# Fitting a minibinder into the pocket of gastrotropin

A tryptophan sits on one of the strands lining the binding site of gastrotropin, its broad ring surrounded by a mix of oily and polar side chains. The target here is gastrotropin isoform X3 from the bird group Neognathae, and the binder is a three-helix minibinder of 64 residues. Every structure and binding verdict below comes from computation, not experiment.

Target sequence: MAFTGKYEFESDENYDDFVKAIGLPSEKVEMGRNCKIVTEVVQNGNDFTWTQHFPGGRTTTNTFTIGKEADMETMGGKKFKATVKMEGGKVVADFPNYHHTAEIAGGKLVELSTASGVTYKRTSKKIA

Starting binder: NMVKREVQELIDDLMGYVVGYGEEWGELDFLIELRRKVKFEKDEKILEKYKKELERMLKRYFEN

Structure prediction before any mutation:
Amino acid sequence: MAFTGKYEFESDENYDDFVKAIGLPSEKVEMGRNCKIVTEVVQNGNDFTWTQHFPGGRTTTNTFTIGKEADMETMGGKKFKATVKMEGGKVVADFPNYHHTAEIAGGKLVELSTASGVTYKRTSKKIA
Amino acid sequence: NMVKREVQELIDDLMGYVVGYGEEWGELDFLIELRRKVKFEKDEKILEKYKKELERMLKRYFEN
């Protein structure tokens, strides 16, 4: 319930250090800066439907239950299996080279992405 | 090697899109791991396979 809502990208922190840490060449950096993603979450207990709406009208939808292995798909169409966890009120997705958390803070969706020891923060305001 | 450079460029292109999209469900992890594998990969058939997969993935980011 706490995550249910529609959230629009509002601000970020540490983008330049993050893209540098993952080795992104300077000419590729602007493609992803300030991307206005809308994230739609439907939470029913431990069951989540997580939909991302990208500029240009493309969407990606994943369903998962906390603690259970789920079949997932990336925006690029890569299929994989993951177990999403809940830790201290945060939705946590952990991979060998990438760690992601999401939480509701001050009514906003706050997402942290960590790779190569550097953390990137995105804050999205609730619009519905 | 020409194919290796092409694969590395495709990985960089995809990473540029992935970081902007806030992708958290495995694509960035896959790309980081693939970059490591490609660095030491000498087999051109394997590199061509990676190239085709990456080209397909990249198309999904800008097809309407």

That tryptophan is target W50, and the loop between the binder's first two helices sets its own W25 against it. Binder helix 1 runs past target K28 and M31, helix 2 meets target T74 and N97, and helix 3 lies by target R58 and G76. Each candidate is made from the incumbent, the best design so far, and compared with it.

## Helix 2 and the edges of the interface

The first candidate combines D29L and F62G. Binder D29, in helix 2, touches target F95 and hydrogen-bonds to the side chain and backbone of target N97, while binder F62 only grazes target R58. The pair is predicted to impair binding. Leucine still touches F95, but its side chain cannot make hydrogen bonds. That loss may be the cost, though a glycine could also loosen helix 3.

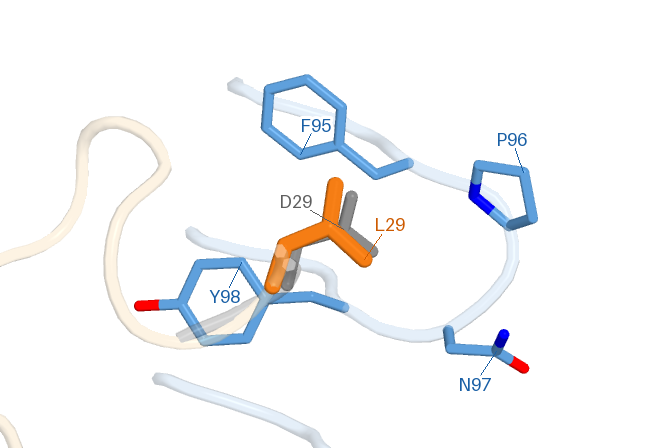
D29L beside target F95, P96, N97 and Y98, with the old side chain in gray, the new one in orange and target residues in blue. In every panel, a dashed line is a polar contact in that particular model; a bond that most other predictions lack is treated as absent in the text.

V18T in helix 1 and E48K in helix 3 change two residues with no lasting hold on the target. This candidate comes out ahead in the prediction and becomes the incumbent. Neither new side chain makes a steady contact, but binder V19 now reaches target Y120, binder E23 meets target M75, and the backbone of binder G20 bonds to target R122. The binder may settle differently, though no direct contact explains why.

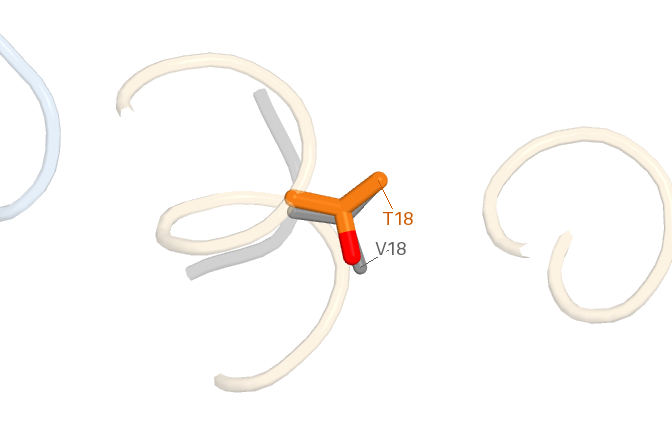
V18T, with no target residue close enough to be drawn.

Next come F30D and E63H. Binder F30 rests against target K78, and binder E63, near the chain's end, brushes target R58. The prediction puts this candidate behind. D30 forms a salt bridge with K78 while binder E53 loses its own, and H63 remains peripheral. The design seems to give up an aromatic surface merely to swap one salt bridge for another.

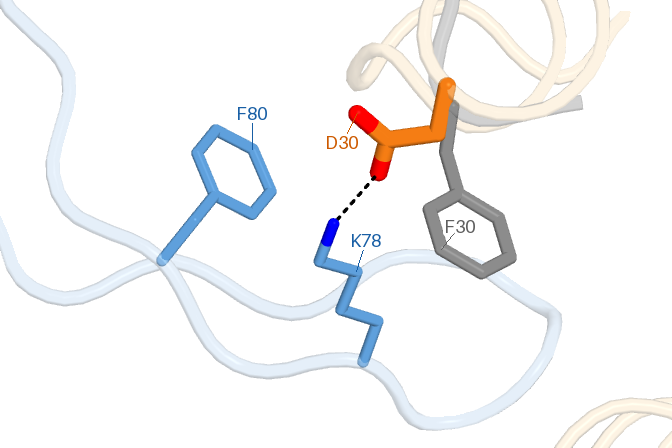
F30D beside target K78 and F80.

G16A adds a methyl group where helix 1 skims target L24, K28, M31 and G32, and D29E lengthens the acid bonded to target N97. Together they are predicted to improve binding, and both are kept. A16 nestles against target L24, while E29 retains the hydrogen bonds and adds contact with target P96. Alanine also favors a helix more than glycine does, so either edit could be responsible.

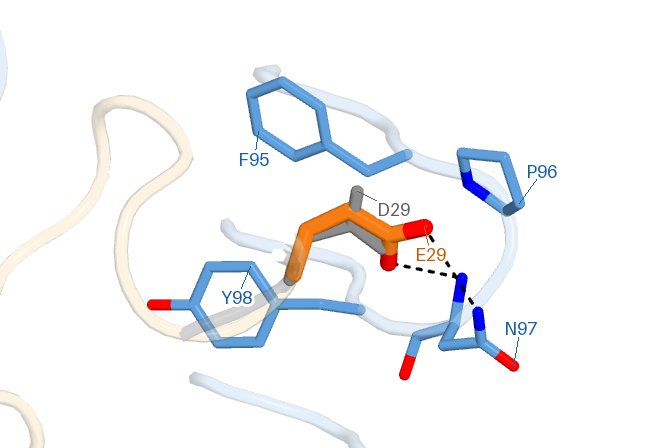
D29E beside target F95, P96, N97 and Y98.

## The pocket loop and its flanks

Y21R replaces a ring at the end of helix 1 that lies against target C35, I37, F54, P55 and M75. It comes out behind in the prediction. Arginine reaches most of the same residues, but binder E23 loses its bond to the target M75 backbone. This largely nonpolar patch probably suits a ring better than a flexible, charged chain.

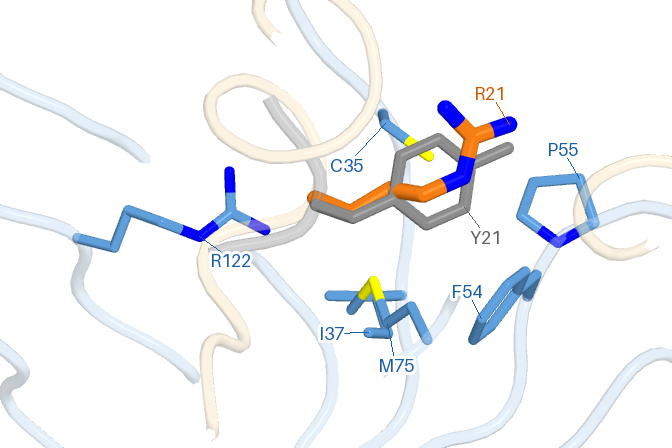
Y21R among target C35, I37, F54, P55 and M75.

Another candidate pairs E23F with R60E. Binder E23, in the loop, touches target T74 and hydrogen-bonds to the target M75 backbone, while its own backbone bonds to target Y98. Binder R60, in helix 3, forms a salt bridge with target E73 but sits near the like charge of target R58. The edits are predicted to impair binding. F23 abandons those contacts for target W50, and E60 pairs with R58 instead of E73. Losing the loop's polar anchor is a plausible cause, though the two effects cannot be separated.

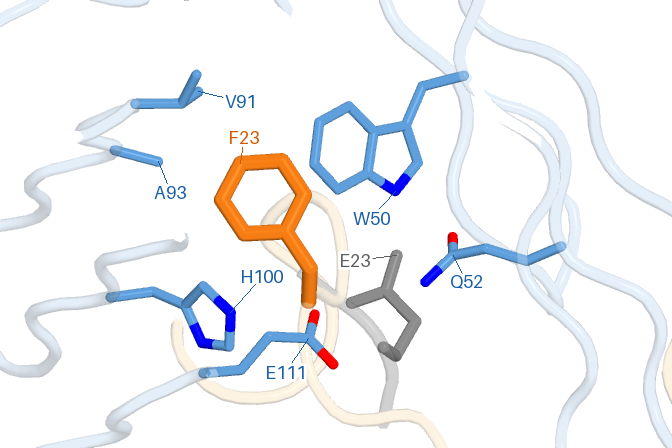
E23F near target W50, Q52, H100 and E111, with the old binder laid onto the new pose.

E24P alters the next loop residue, which hydrogen-bonds to target W50 and Q52, touches target H100 and lies close to the negative charge of target E111. This single edit comes out ahead in the prediction and joins the incumbent. Proline keeps only the H100 contact. Removing an acid from beside another acid probably outweighs the lost hydrogen bonds, and proline's ring may also steady the turn.

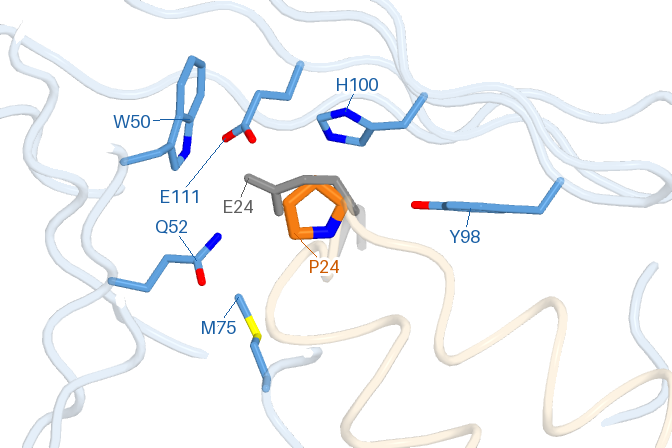
E24P among target W50, Q52, H100 and E111.

L28W enlarges a helix 2 leucine tucked against target F18, I22 and Y98, and R60E again reverses the charge facing target E73. In the prediction, the pair falls behind. W28 loses touch with F18, and E60 switches its salt bridge to target R58. Tryptophan may fit the space poorly, or E73 may be the more useful partner.

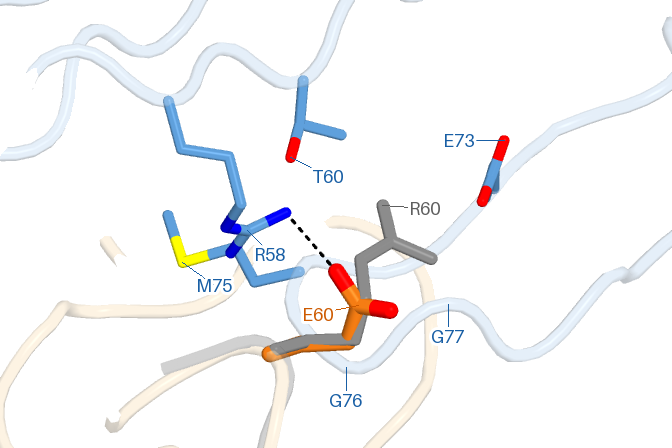
R60E near target R58, E73 and G76.

G20Y and I32V follow. Binder G20 bonds to target R122 through its backbone, and binder I32 leans on target N97. The combination is predicted to impair binding. Y20 reaches target G32 through C35 but loses the R122 bond, V32 withdraws from N97, and binder E29 loses a bond to N97 too. The added surface apparently fails to repay those losses.

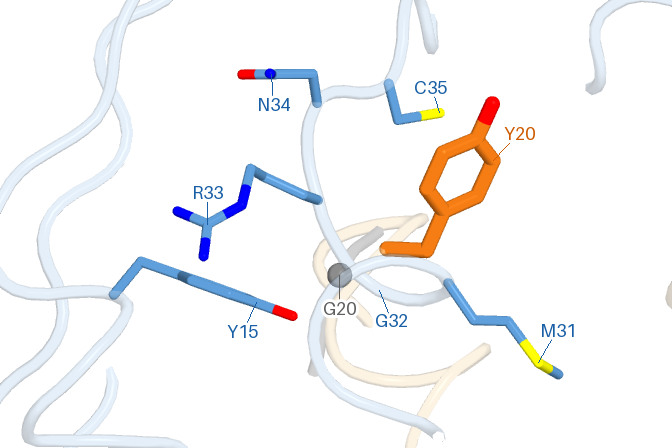
G20Y beside target G32, R33, N34 and C35.

E23M removes the loop acid bonded to the target M75 backbone, while E29D shortens the acid lying along target F95, P96 and N97. This candidate ends up behind in the prediction. M23 turns toward target F18, Y98 and S113, and D29 gives up target P96 and a bond to the target Y98 backbone. Like phenylalanine, methionine leaves the original anchor point, which may account for part of the decline.

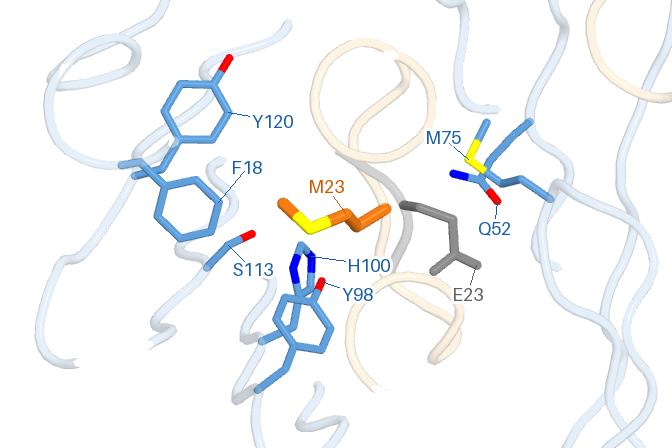
E23M among target F18, M75, Y98 and S113.

## Around target T74 and M75

E27D shortens a helix 2 residue that hydrogen-bonds to target T74 and the backbone of target G76. Predicted binding is about the same, so the incumbent stays. Aspartate makes both bonds, suggesting that the carboxylate matters more here than its exact reach.

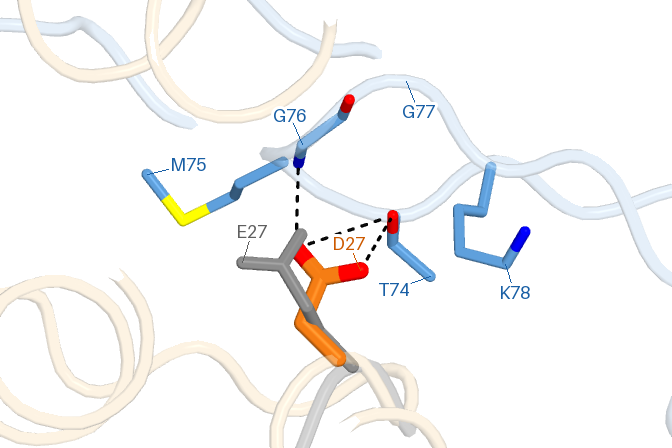
E27D beside target T74, M75 and G76.

E23Q and P24F change neighboring loop residues, the first held against target T74 and M75, the second against target H100. They are predicted to impair binding. Q23 bonds to target Q52 instead of the M75 backbone, and F24 spreads across target F18, Y98, H100, S113 and Y120. Binder Y21 and W25 both shed contacts, so the large ring may gain its surface by displacing the loop.

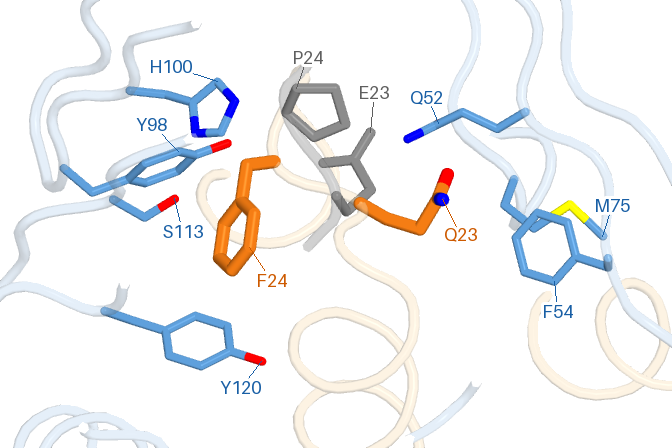
P24F and E23Q among target Q52, F54, M75, Y98 and H100.

With P24V and R60Y, the residues replaced are the proline beside target H100 and the arginine paired with target E73. The incumbent stays ahead in the prediction. Valine still touches H100, and tyrosine lies along target R58, G76 and G77 without the salt bridge. A looser turn, the missing charge pair or both could explain the drop.

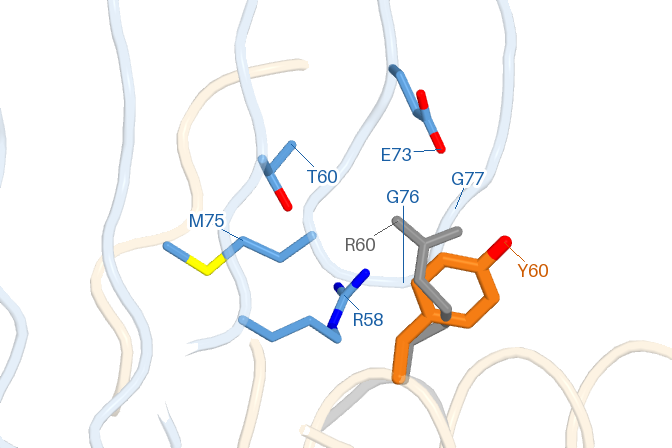
R60Y near target R58, E73, G76 and G77.

E27Y replaces the acid bonded to target T74 and G76, and R35K replaces a helix 2 arginine bonded to the target I22 backbone. This candidate comes out far behind in the prediction. Y27 touches target T74 and K78 but makes neither hydrogen bond, and K35 shifts to the target G23 backbone. Binder E23 also loses its hold on target T74 and Y98. Disruption of this polar network is the likeliest reason, although R35K may contribute.

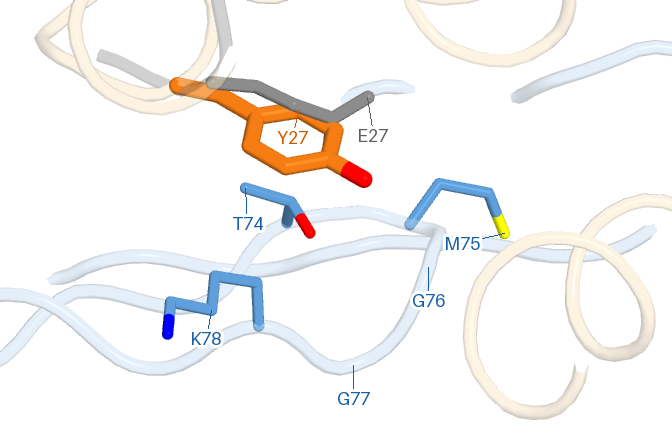
E27Y beside target T74, G76 and K78.

## Where the helices meet the pocket walls

Y17F removes a hydroxyl from the helix 1 ring resting on target M31, and E29Q neutralizes the acid bonded to target N97 and Y98. The prediction is essentially level, and neither edit is kept. Both new residues preserve the old contacts, so the hydroxyl and the charge appear dispensable.

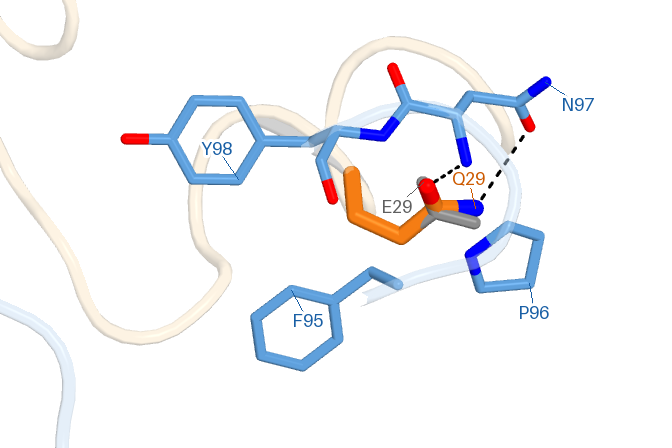
E29Q beside target F95, P96, N97 and Y98.

Y21K and L28F alter two nonpolar contacts: the binder tyrosine against target C35, K36, I37, F54 and M75, and the binder leucine against target F18, I22 and Y98. The pair is predicted to impair binding. K21 keeps most of its neighbors but, like arginine, brings charge to an oily patch. F28 gains target A115 and, like tryptophan, loses F18. Either change could be costly.

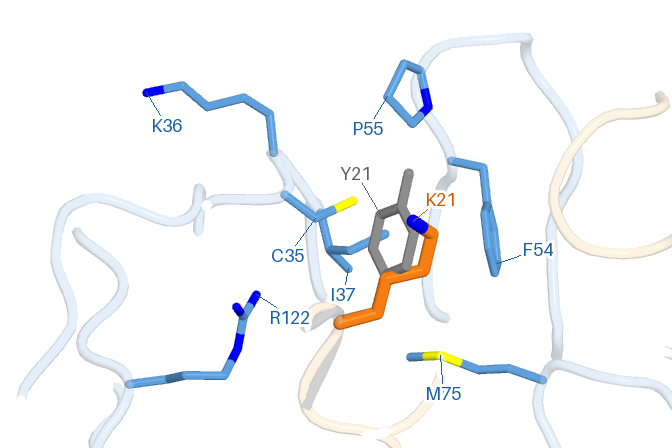
Y21K among target C35, K36, I37, F54 and M75.

E29D shortens the acid at target N97 again, now alongside R36K, at a helix 2 position with no stable contact in the incumbent. Predicted binding hardly moves, and the incumbent stands. D29 keeps its bonds to N97, which K36 only brushes. Aspartate thus seems tolerated, hinting that G16A and E23M mattered more than their partner edits at position 29, though neither is tested alone.

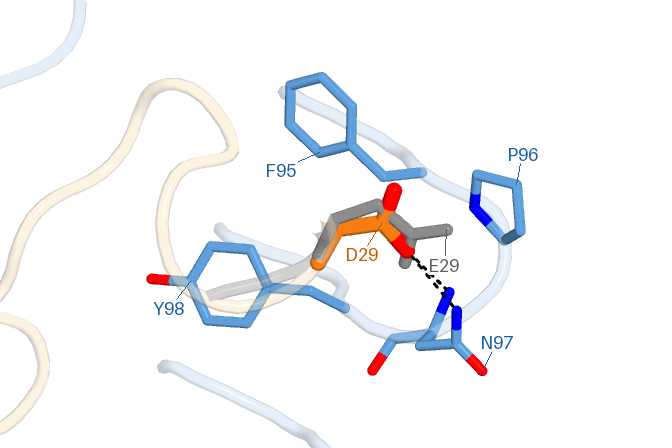
E29D beside target F95, P96, N97 and Y98.

E23L and Y61V replace the loop acid at target T74 and M75 and a helix 3 ring covering target F54, M75 and G76. The result comes out behind in the prediction. L23 moves toward target Y98 and Y120, while V61 keeps only M75 from the ring's old patch and adds a backbone bond to target R58. The lost anchor and the smaller side chain may both count against it.

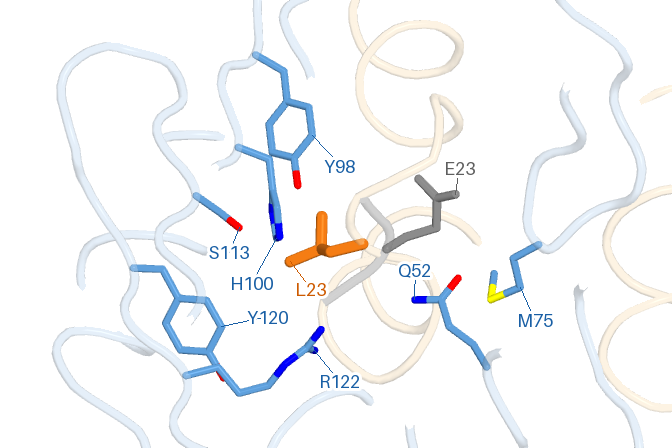
E23L among target Q52, M75, Y98 and Y120.

## The whole interface

The best design carries G16A, V18T, E24P, D29E and E48K. It comes out far ahead of the starting binder in the prediction, and its interface is modelled with confidence.

Final binder: NMVKREVQELIDDLMAYTVGYGEPWGELEFLIELRRKVKFEKDEKILKKYKKELERMLKRYFEN

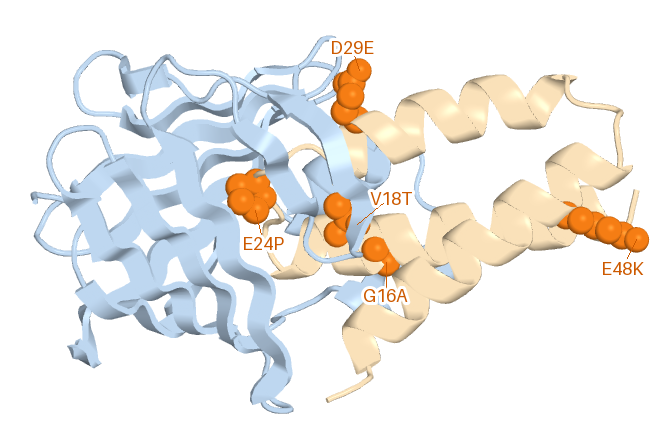
The final complex, with the target in pale blue, the binder in pale orange and side chains that differ from the start as orange spheres.

The predictions favor a binder that combines nonpolar packing with well-placed hydrogen bonds. In the loop, binder W25 sits against target W50, F64 and M72, though no edit tests it. Proline is preferred at binder position 24 over an acid close to target E111. Glutamate at 23 and either acid at 27 hold the target's T74 to G76 stretch, and every candidate that removes one of these acids falls behind, always with a second edit present. Position 29 appears to need a hydrogen-bonding partner for target N97, whether glutamate, aspartate or glutamine.

Along the binder's helices, the predictions favor tyrosine over a positive charge at 21. On the weaker evidence of paired edits, they also favor alanine at 16, glycine at 20, leucine at 28, tyrosine at 61 and an arginine at 60 that reaches target E73. They discourage large rings at 20, 24, 27 and 28 and oily side chains at 23: in this pocket, new contacts that displace the existing anchors tend to weaken predicted binding.